# Fitting a nanobody to a Chitinophagaceae RNA-binding protein

The starting design is a nanobody with no settled position on its target, an RNA-binding protein from Chitinophagaceae. All structures and outcomes here are computed predictions, not measurements.

Target: MGEYSLGDAIKQFLKKSRLKGSVQALQIQDVWEDIMGKTIARYTDSIKIYGDKLYVTTSVAPLKQELLFQKEKIIERVNQALGEKVIKEVIVQ

Starting nanobody: QLQLVESGGGLVQAGGSMRLSCAASRNISLYDMGWHRQAPGKQRELVAKIDLRSTDYADSVKGRFTISRDNTKNTVYLQMNSLKVEDTAVYYCAAEHISTDEEYWGQGTQVTVSS

Predicted structure:
């Protein structure tokens, strides 16, 4: 009797979640300049979505503070650009 | 709105030195800053810029001019050494906000280099 194991269900869920995250990461890289402007994009070293969090990496300390201050605006604009409510939080690193 | 006021210009002998200052009306830590100049009958040209990570210079001033900023004083400086008659121009301070990309300009300060 072939039963669908709990371990298999967990693996399929994790694979689906990773694949979805990778597609969203590609979309965010394509649209970051459009939503935040060319100067912020130039200062952004890396941008990624993992789960419901947006990770923004920059070595520019004043930009880190500005991004945290604009956190809710960023969440709104990113979700609007992606066409669905994807992220709930911004992590600046 | 950001207000920019240049100072430090005037008359100087060729080979001499001069330091321009640009005082900003608010905190400039989120601004890319620069100096431009316009000689009589010529187009305004970039002289030096200082963004949040680096500096850059026009080829004609490299090695002679140094741009710097002091964000605690909301001030940008242009140190001009080994001045030439060709450096005679009105010098303008410029700022661009990194989030909005809006540009702001000062009214300029005259630099005259006599031989």
């Amino acid at each position: 009797m072939g039963e669908y194991s709990l371990g298999d269900a967990i693996k399929q869920f994790l694979k689906k979640s990773r694949l979805k995250g990778s597609v969203q990461a590609l979309q965010i890289q394509d649209v970051w300049e459009d939503i935040m402007g060319k100067t912020i994009a130039r200062y952004t070293d890396s941008i990624k979505i993992y789960g419901d969090k947006l990770y923004v990496t920059t070595s520019v300390a004043p930009l880190k503070q500005e991004l945290l201050f604009q956190k809710e605006k960023i969440i709104e604009r990113v979700n609007q650009a992606l066409g669905e409510k994807v992220i709930k939080e911004v992590i600046v690193q | 709105q950001l207000q920019l006021v240049e100072s430090g210009g005037g008359l100087v002998q060729a080979g001499g030195s001069m330091r321009l200052s640009c005082a900003a009306s608010r905190n400039i830590s989120l601004y890319d800053m620069g100096w431009h100049r316009q000689a009589p009958g010529k187009q305004r040209e970039l002289v030096a810029k200082i963004d949040l990570r680096s500096t850059d210079y026009a080829d004609s001033v490299k090695g002679r001019f140094t741009i710097s900023r002091d964000n605690t004083k909301n001030t940008v400086y242009l140190q001009m050494n080994s001045l030439k008659v060709e450096d005679t121009a009105v010098y303008y301070c410029a700022a661009e906000h990194i989030s909005t990309d809006e540009e702001y300009w000062g009214q300029g300060t005259q630099v005259t280099v006599s031989s």

Numbering runs sequentially along each chain rather than following an antibody scheme. Each mutant carries swaps in the nanobody and is compared with the working design, the best so far.

## 1. Ile98→Leu

Problem: Does Ile98→Leu in CDR3 help?

Solution: It is expected to hurt and is dropped. Neither version docks reliably, so contacts cannot explain why.

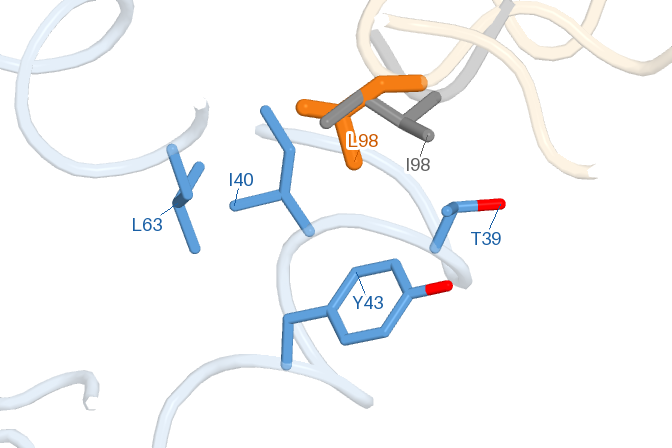
Ile98→Leu, with the old side chain gray, the new one orange, and target Thr39, Ile40, Tyr43 and Leu63 blue. Throughout, dashed lines are the polar contacts of just the one model drawn; the description keeps to bonds found in a majority of the models.

## 2. Arg53→Val

Problem: What does Arg53→Val do in CDR2?

Solution: The prediction is about level, so arginine stays. Valine rests against target Tyr43 without evident benefit.

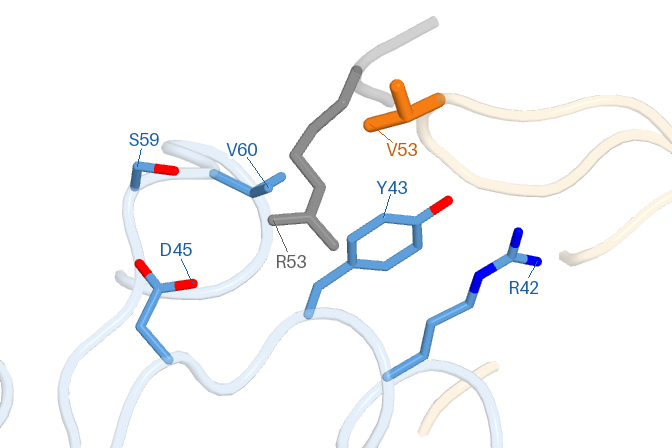
Arg53→Val with target Arg42, Tyr43 and Asp45.

## 3. Ser29→Val, Asp32→Phe, Ser99→His, Asp101→Tyr

Problem: How do Ser29→Val and Asp32→Phe in CDR1 fare alongside Ser99→His and Asp101→Tyr in CDR3?

Solution: They come out behind in the prediction and are discarded. They add bulk and remove two negative charges, but without a dependable pose or separate tests, none can be blamed.

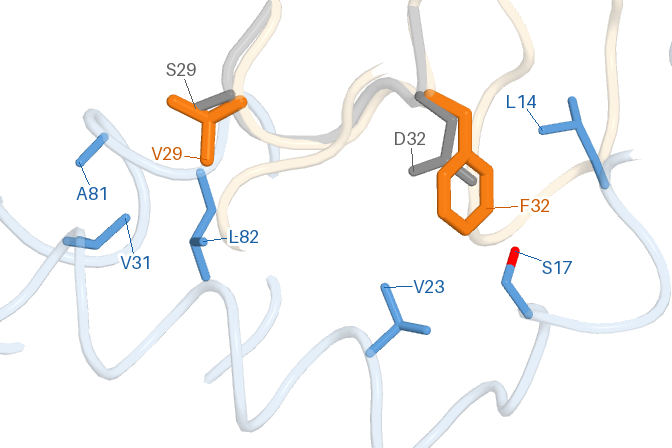
Asp32→Phe and Ser29→Val with target Leu14, Ser17 and Val23, the old binder overlaid on the new pose.

## 4. Ile98→Val

Problem: Does trimming CDR3 with Ile98→Val matter?

Solution: Little change is predicted, and isoleucine stays. Valine, one carbon smaller, lies against Thr39 and Tyr43 on a target helix.

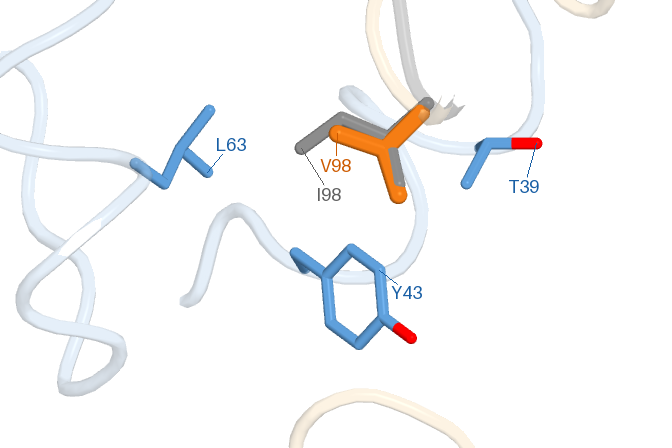
Ile98→Val with target Thr39, Tyr43 and Leu63.

## 5. Asp32→Glu, Ile98→Phe

Problem: What about enlarging two side chains, with Asp32→Glu and Ile98→Phe?

Solution: This mutant is expected to be a weaker binder and is set aside. Its placement stays uncertain, and either swap could be responsible.

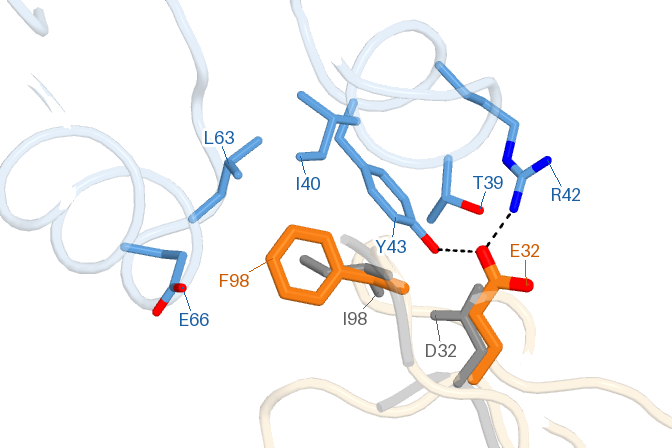
Asp32→Glu and Ile98→Phe with target Thr39, Arg42 and Tyr43.

## 6. Leu30→Thr

Problem: Does making CDR1 more polar with Leu30→Thr help?

Solution: It is expected to make little difference, so leucine remains. Neither version has a clear interface to interpret.

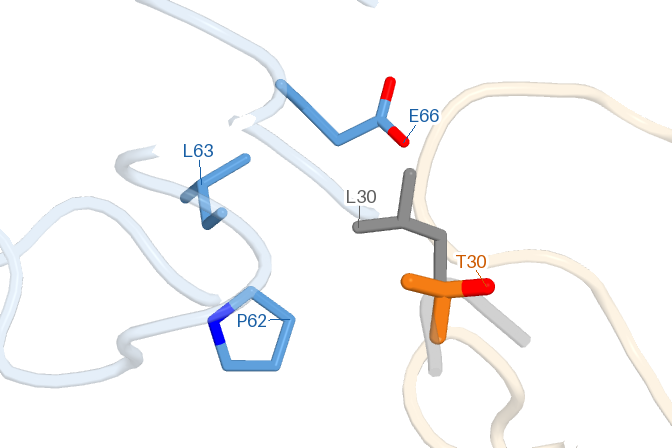
Leu30→Thr with target Pro62, Leu63 and Glu66.

## 7. Asp32→Glu

Problem: How does Asp32→Glu fare alone?

Solution: It comes out ahead in the prediction and enters the working design. The previously unsettled nanobody now docks, with Glu32 forming a salt bridge to target Arg42 and both hydrogen-bonding to and lying against Tyr43. The extra methylene probably brings the carboxylate within reach. This also implicates Phe98 in mutant 5.

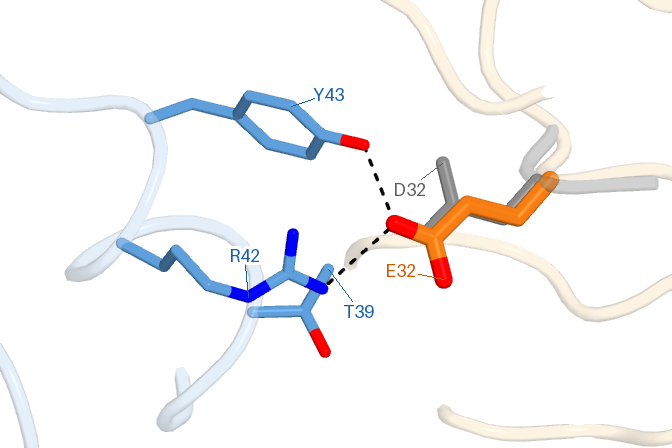
Asp32→Glu with target Thr39, Arg42 and Tyr43.

## 8. Leu30→Ala, His97→Lys

Problem: What follows from Leu30→Ala in CDR1 plus His97→Lys in CDR3?

Solution: The pair is expected to hurt badly and is rejected. Leu30 lay against target Pro62 and Glu66, while His97 had no lasting contact. The mutant no longer docks reliably. Alanine may be too short to cover that patch, though lysine could also contribute.

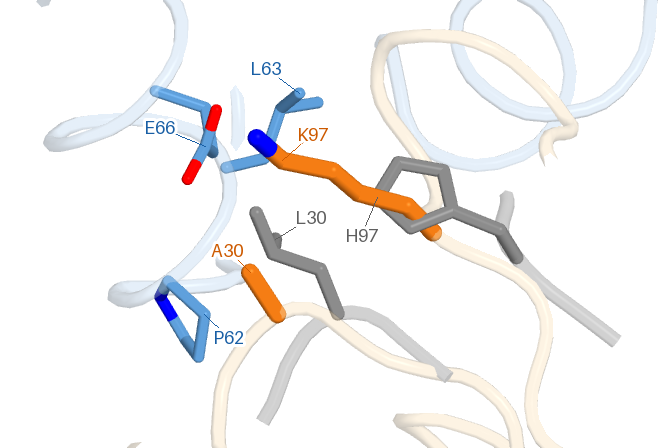
Leu30→Ala and His97→Lys with target Pro62, Leu63 and Glu66.

## 9. Asp51→Ile

Problem: Does the hydrophobic swap Asp51→Ile suit CDR2?

Solution: A much weaker binder is expected, so aspartate stays. Asp51 formed a salt bridge with target Arg42 and touched Tyr43; with isoleucine, the pose becomes uncertain. A branched, oily group may fit poorly beside that arginine.

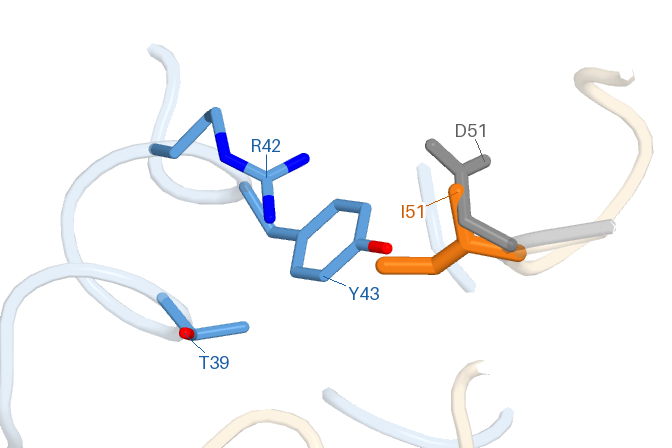
Asp51→Ile with target Thr39, Arg42 and Tyr43, the mutant overlaid on the earlier pose.

## 10. Ile98→Thr

Problem: What does introducing a hydroxyl through Ile98→Thr do?

Solution: The mutant falls far behind in the prediction and is dropped. Ile98 nestled against target Thr39, Ile40 and Tyr43, whereas threonine leaves no clear pose. Similarly shaped valine was tolerated in the starting design, so polarity is the likelier problem.

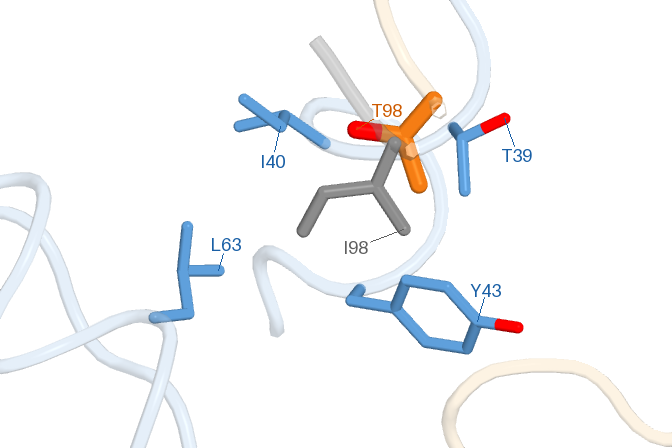
Ile98→Thr with target Thr39, Ile40 and Tyr43.

## 11. Asp51→Gly

Problem: What if Asp51→Gly removes that CDR2 side chain?

Solution: The prediction is roughly a tie, and Asp51 stays. Glycine gives up the bridge to target Arg42 and only grazes Tyr43. Binder Ile98 loses its Tyr43 contact, while binder Arg53 gains a hydrogen bond to target Ser59. The bridge seems dispensable, suggesting that Ile51 suffered from its bulk or greasiness.

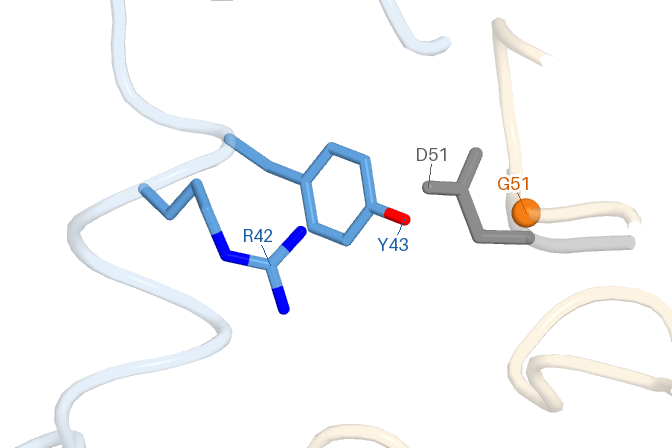
Asp51→Gly with target Arg42 and Tyr43.

## 12. Glu96→Leu, Ile98→Val

Problem: How does CDR3 respond to Glu96→Leu with Ile98→Val?

Solution: The pair is expected to help and is kept. Glu96 had no stable contact, and leucine just brushes target Thr39. Val98 retains target Thr39 and Tyr43 but loses Ile40, while binder Asp101 gains a hydrogen bond to Thr39. The loop may sit better, though neither swap can claim sole credit.

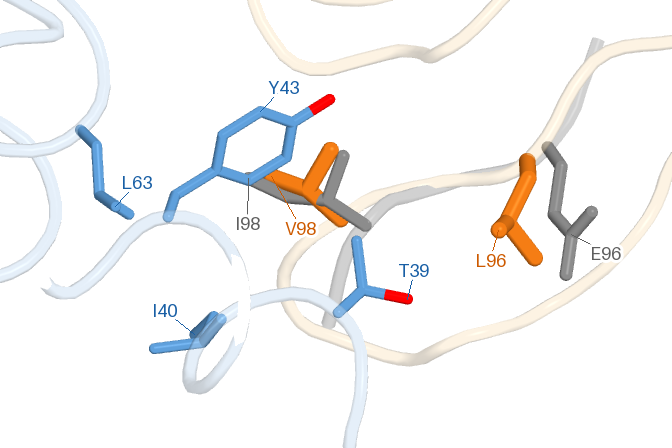
Glu96→Leu and Ile98→Val with target Thr39, Ile40 and Tyr43.

## 13. Asp101→Glu

Problem: Does lengthening a CDR3 acid with Asp101→Glu matter?

Solution: This mutant is expected to be a stronger binder and becomes the working design. Like aspartate, glutamate hydrogen-bonds to target Thr39, but it also rests against it and bonds to the backbone of Lys38 and Thr39. Its longer reach probably lets it cap exposed amides at the start of that helix.

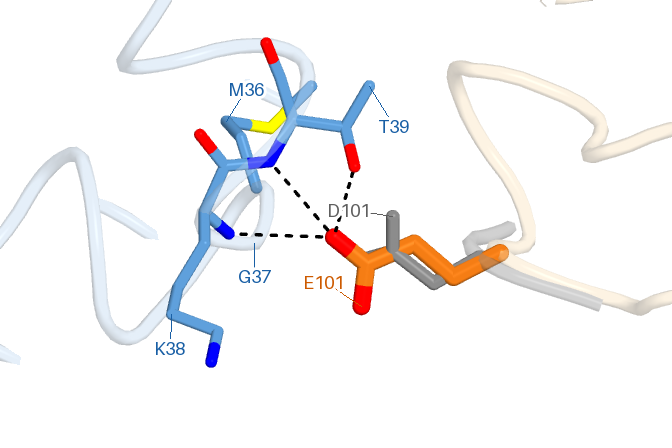
Asp101→Glu with target Gly37, Lys38 and Thr39.

## 14. Ser99→Thr

Problem: What does an extra methyl group, from Ser99→Thr, do in CDR3?

Solution: It is expected to hurt, so serine stays. Ser99 hydrogen-bonded to target Gln70, whereas threonine leans on Ile40, apparently a poor trade in this setting.

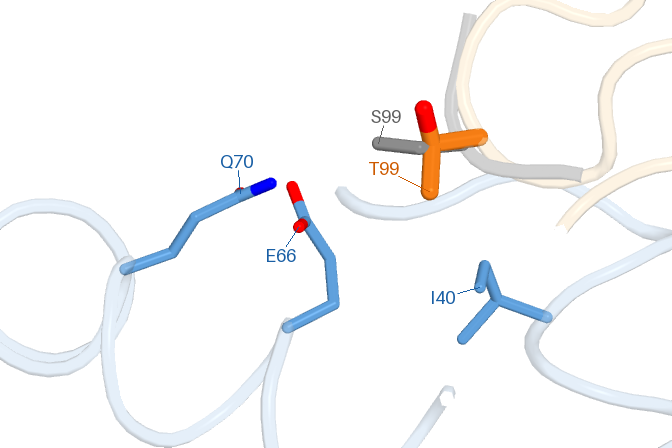
Ser99→Thr with target Ile40, Glu66 and Gln70.

## 15. Met33→Phe, Ser54→Gly, His97→Ser, Ser99→Thr

Problem: What happens when Met33→Phe in CDR1 and Ser54→Gly in CDR2 join His97→Ser and Ser99→Thr in CDR3?

Solution: The combination comes out ahead in the prediction, and all four carry forward. Positions 33, 54 and 97 make no steady target contact before or after. Thr99 again gives up target Gln70, this time meeting Glu66. Binder Leu30 gains target Leu63, and binder Arg53 moves its hydrogen bond from the backbone of target Arg42 to that of Tyr43. Since Thr99 alone was unfavorable, its companions may reshape the loops, but their roles cannot be separated.

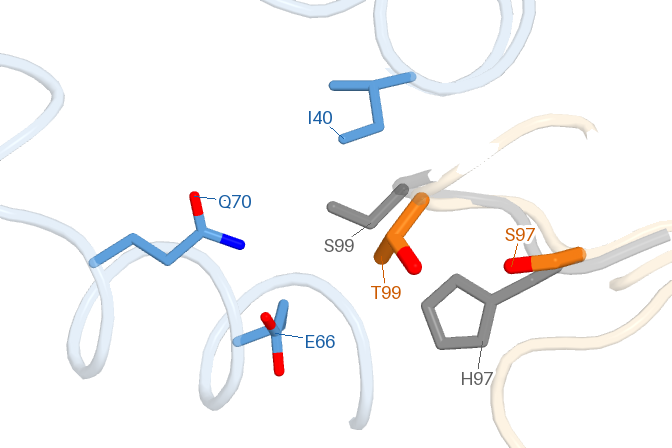
Ser99→Thr and His97→Ser with target Ile40, Glu66 and Gln70.

## 16. Ser29→Gly, Leu30→Trp

Problem: How do Ser29→Gly and Leu30→Trp fare in CDR1?

Solution: They are expected to hurt greatly and are discarded. Ser29 touched target Pro62, and Leu30 covered Pro62, Leu63 and Glu66. The mutant has no dependable placement. Tryptophan may crowd this helix, or glycine may loosen the loop.

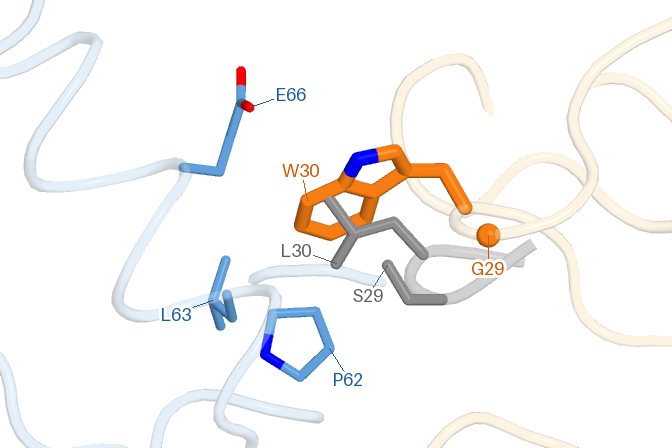
Ser29→Gly and Leu30→Trp with target Pro62, Leu63 and Glu66.

## 17. Glu32→Asp, Leu96→Arg, Ser97→Arg, Val98→Leu

Problem: What comes of Glu32→Asp in CDR1 with Leu96→Arg, Ser97→Arg and Val98→Leu in CDR3?

Solution: The mutant lands far behind in the prediction and is not kept. Glu32 held target Arg42 and Tyr43, Val98 met Thr39 and Tyr43, Leu96 grazed Thr39, and Ser97 had no regular partner. Now no pose is convincing. Aspartate at 32 and leucine at 98 each fared worse earlier, and the arginines may repel target Lys38 and Arg42, but no cause is isolated.

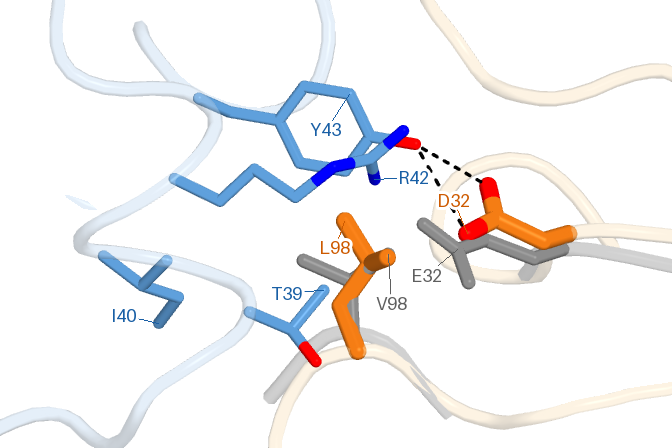
Val98→Leu and Glu32→Asp with target Thr39, Arg42 and Tyr43.

## What this target wants

The best design is mutant 15: QLQLVESGGGLVQAGGSMRLSCAASRNISLYEFGWHRQAPGKQRELVAKIDLRGTDYADSVKGRFTISRDNTKNTVYLQMNSLKVEDTAVYYCAALSVTTEEEYWGQGTQVTVSS

It carries Asp32→Glu, Met33→Phe, Ser54→Gly, Glu96→Leu, His97→Ser, Ile98→Val, Ser99→Thr and Asp101→Glu. It comes out far ahead of the start in the prediction, with moderate confidence in its interface.

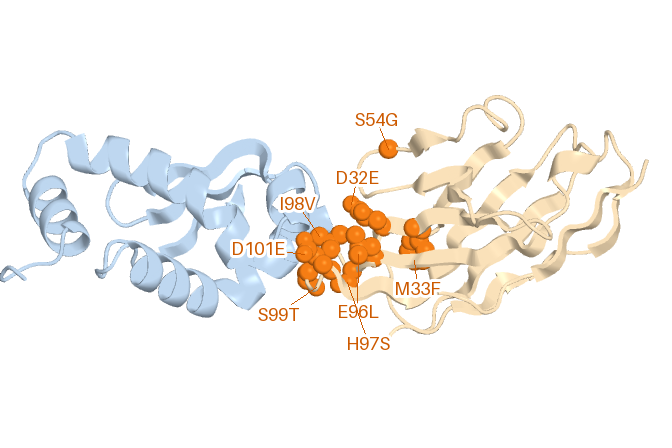
The final complex, with the target pale blue, the binder pale orange and changed side chains as orange spheres.

The predictions favor a binder that grips the target helix bearing Thr39, Arg42 and Tyr43. They prefer glutamate to aspartate at binder position 32, facing Arg42 and Tyr43, and at 101, reaching the backbone of Lys38 and Thr39. At 98 they favor a hydrophobic, β-branched valine or isoleucine.

Around this core, binder Leu52 and Arg53 both engage target Tyr43, with Leu52 also touching Val60 and Arg53 forming a salt bridge to Asp45. Binder Ser29, Leu30 and Thr99 cover a second target helix at Pro62, Leu63 and Glu66.

The predictions argue against threonine, leucine and probably phenylalanine at 98, isoleucine at 51, and Ser99→Thr on its own. Much smaller or larger side chains at 30 also look risky, although those were tried only alongside other swaps.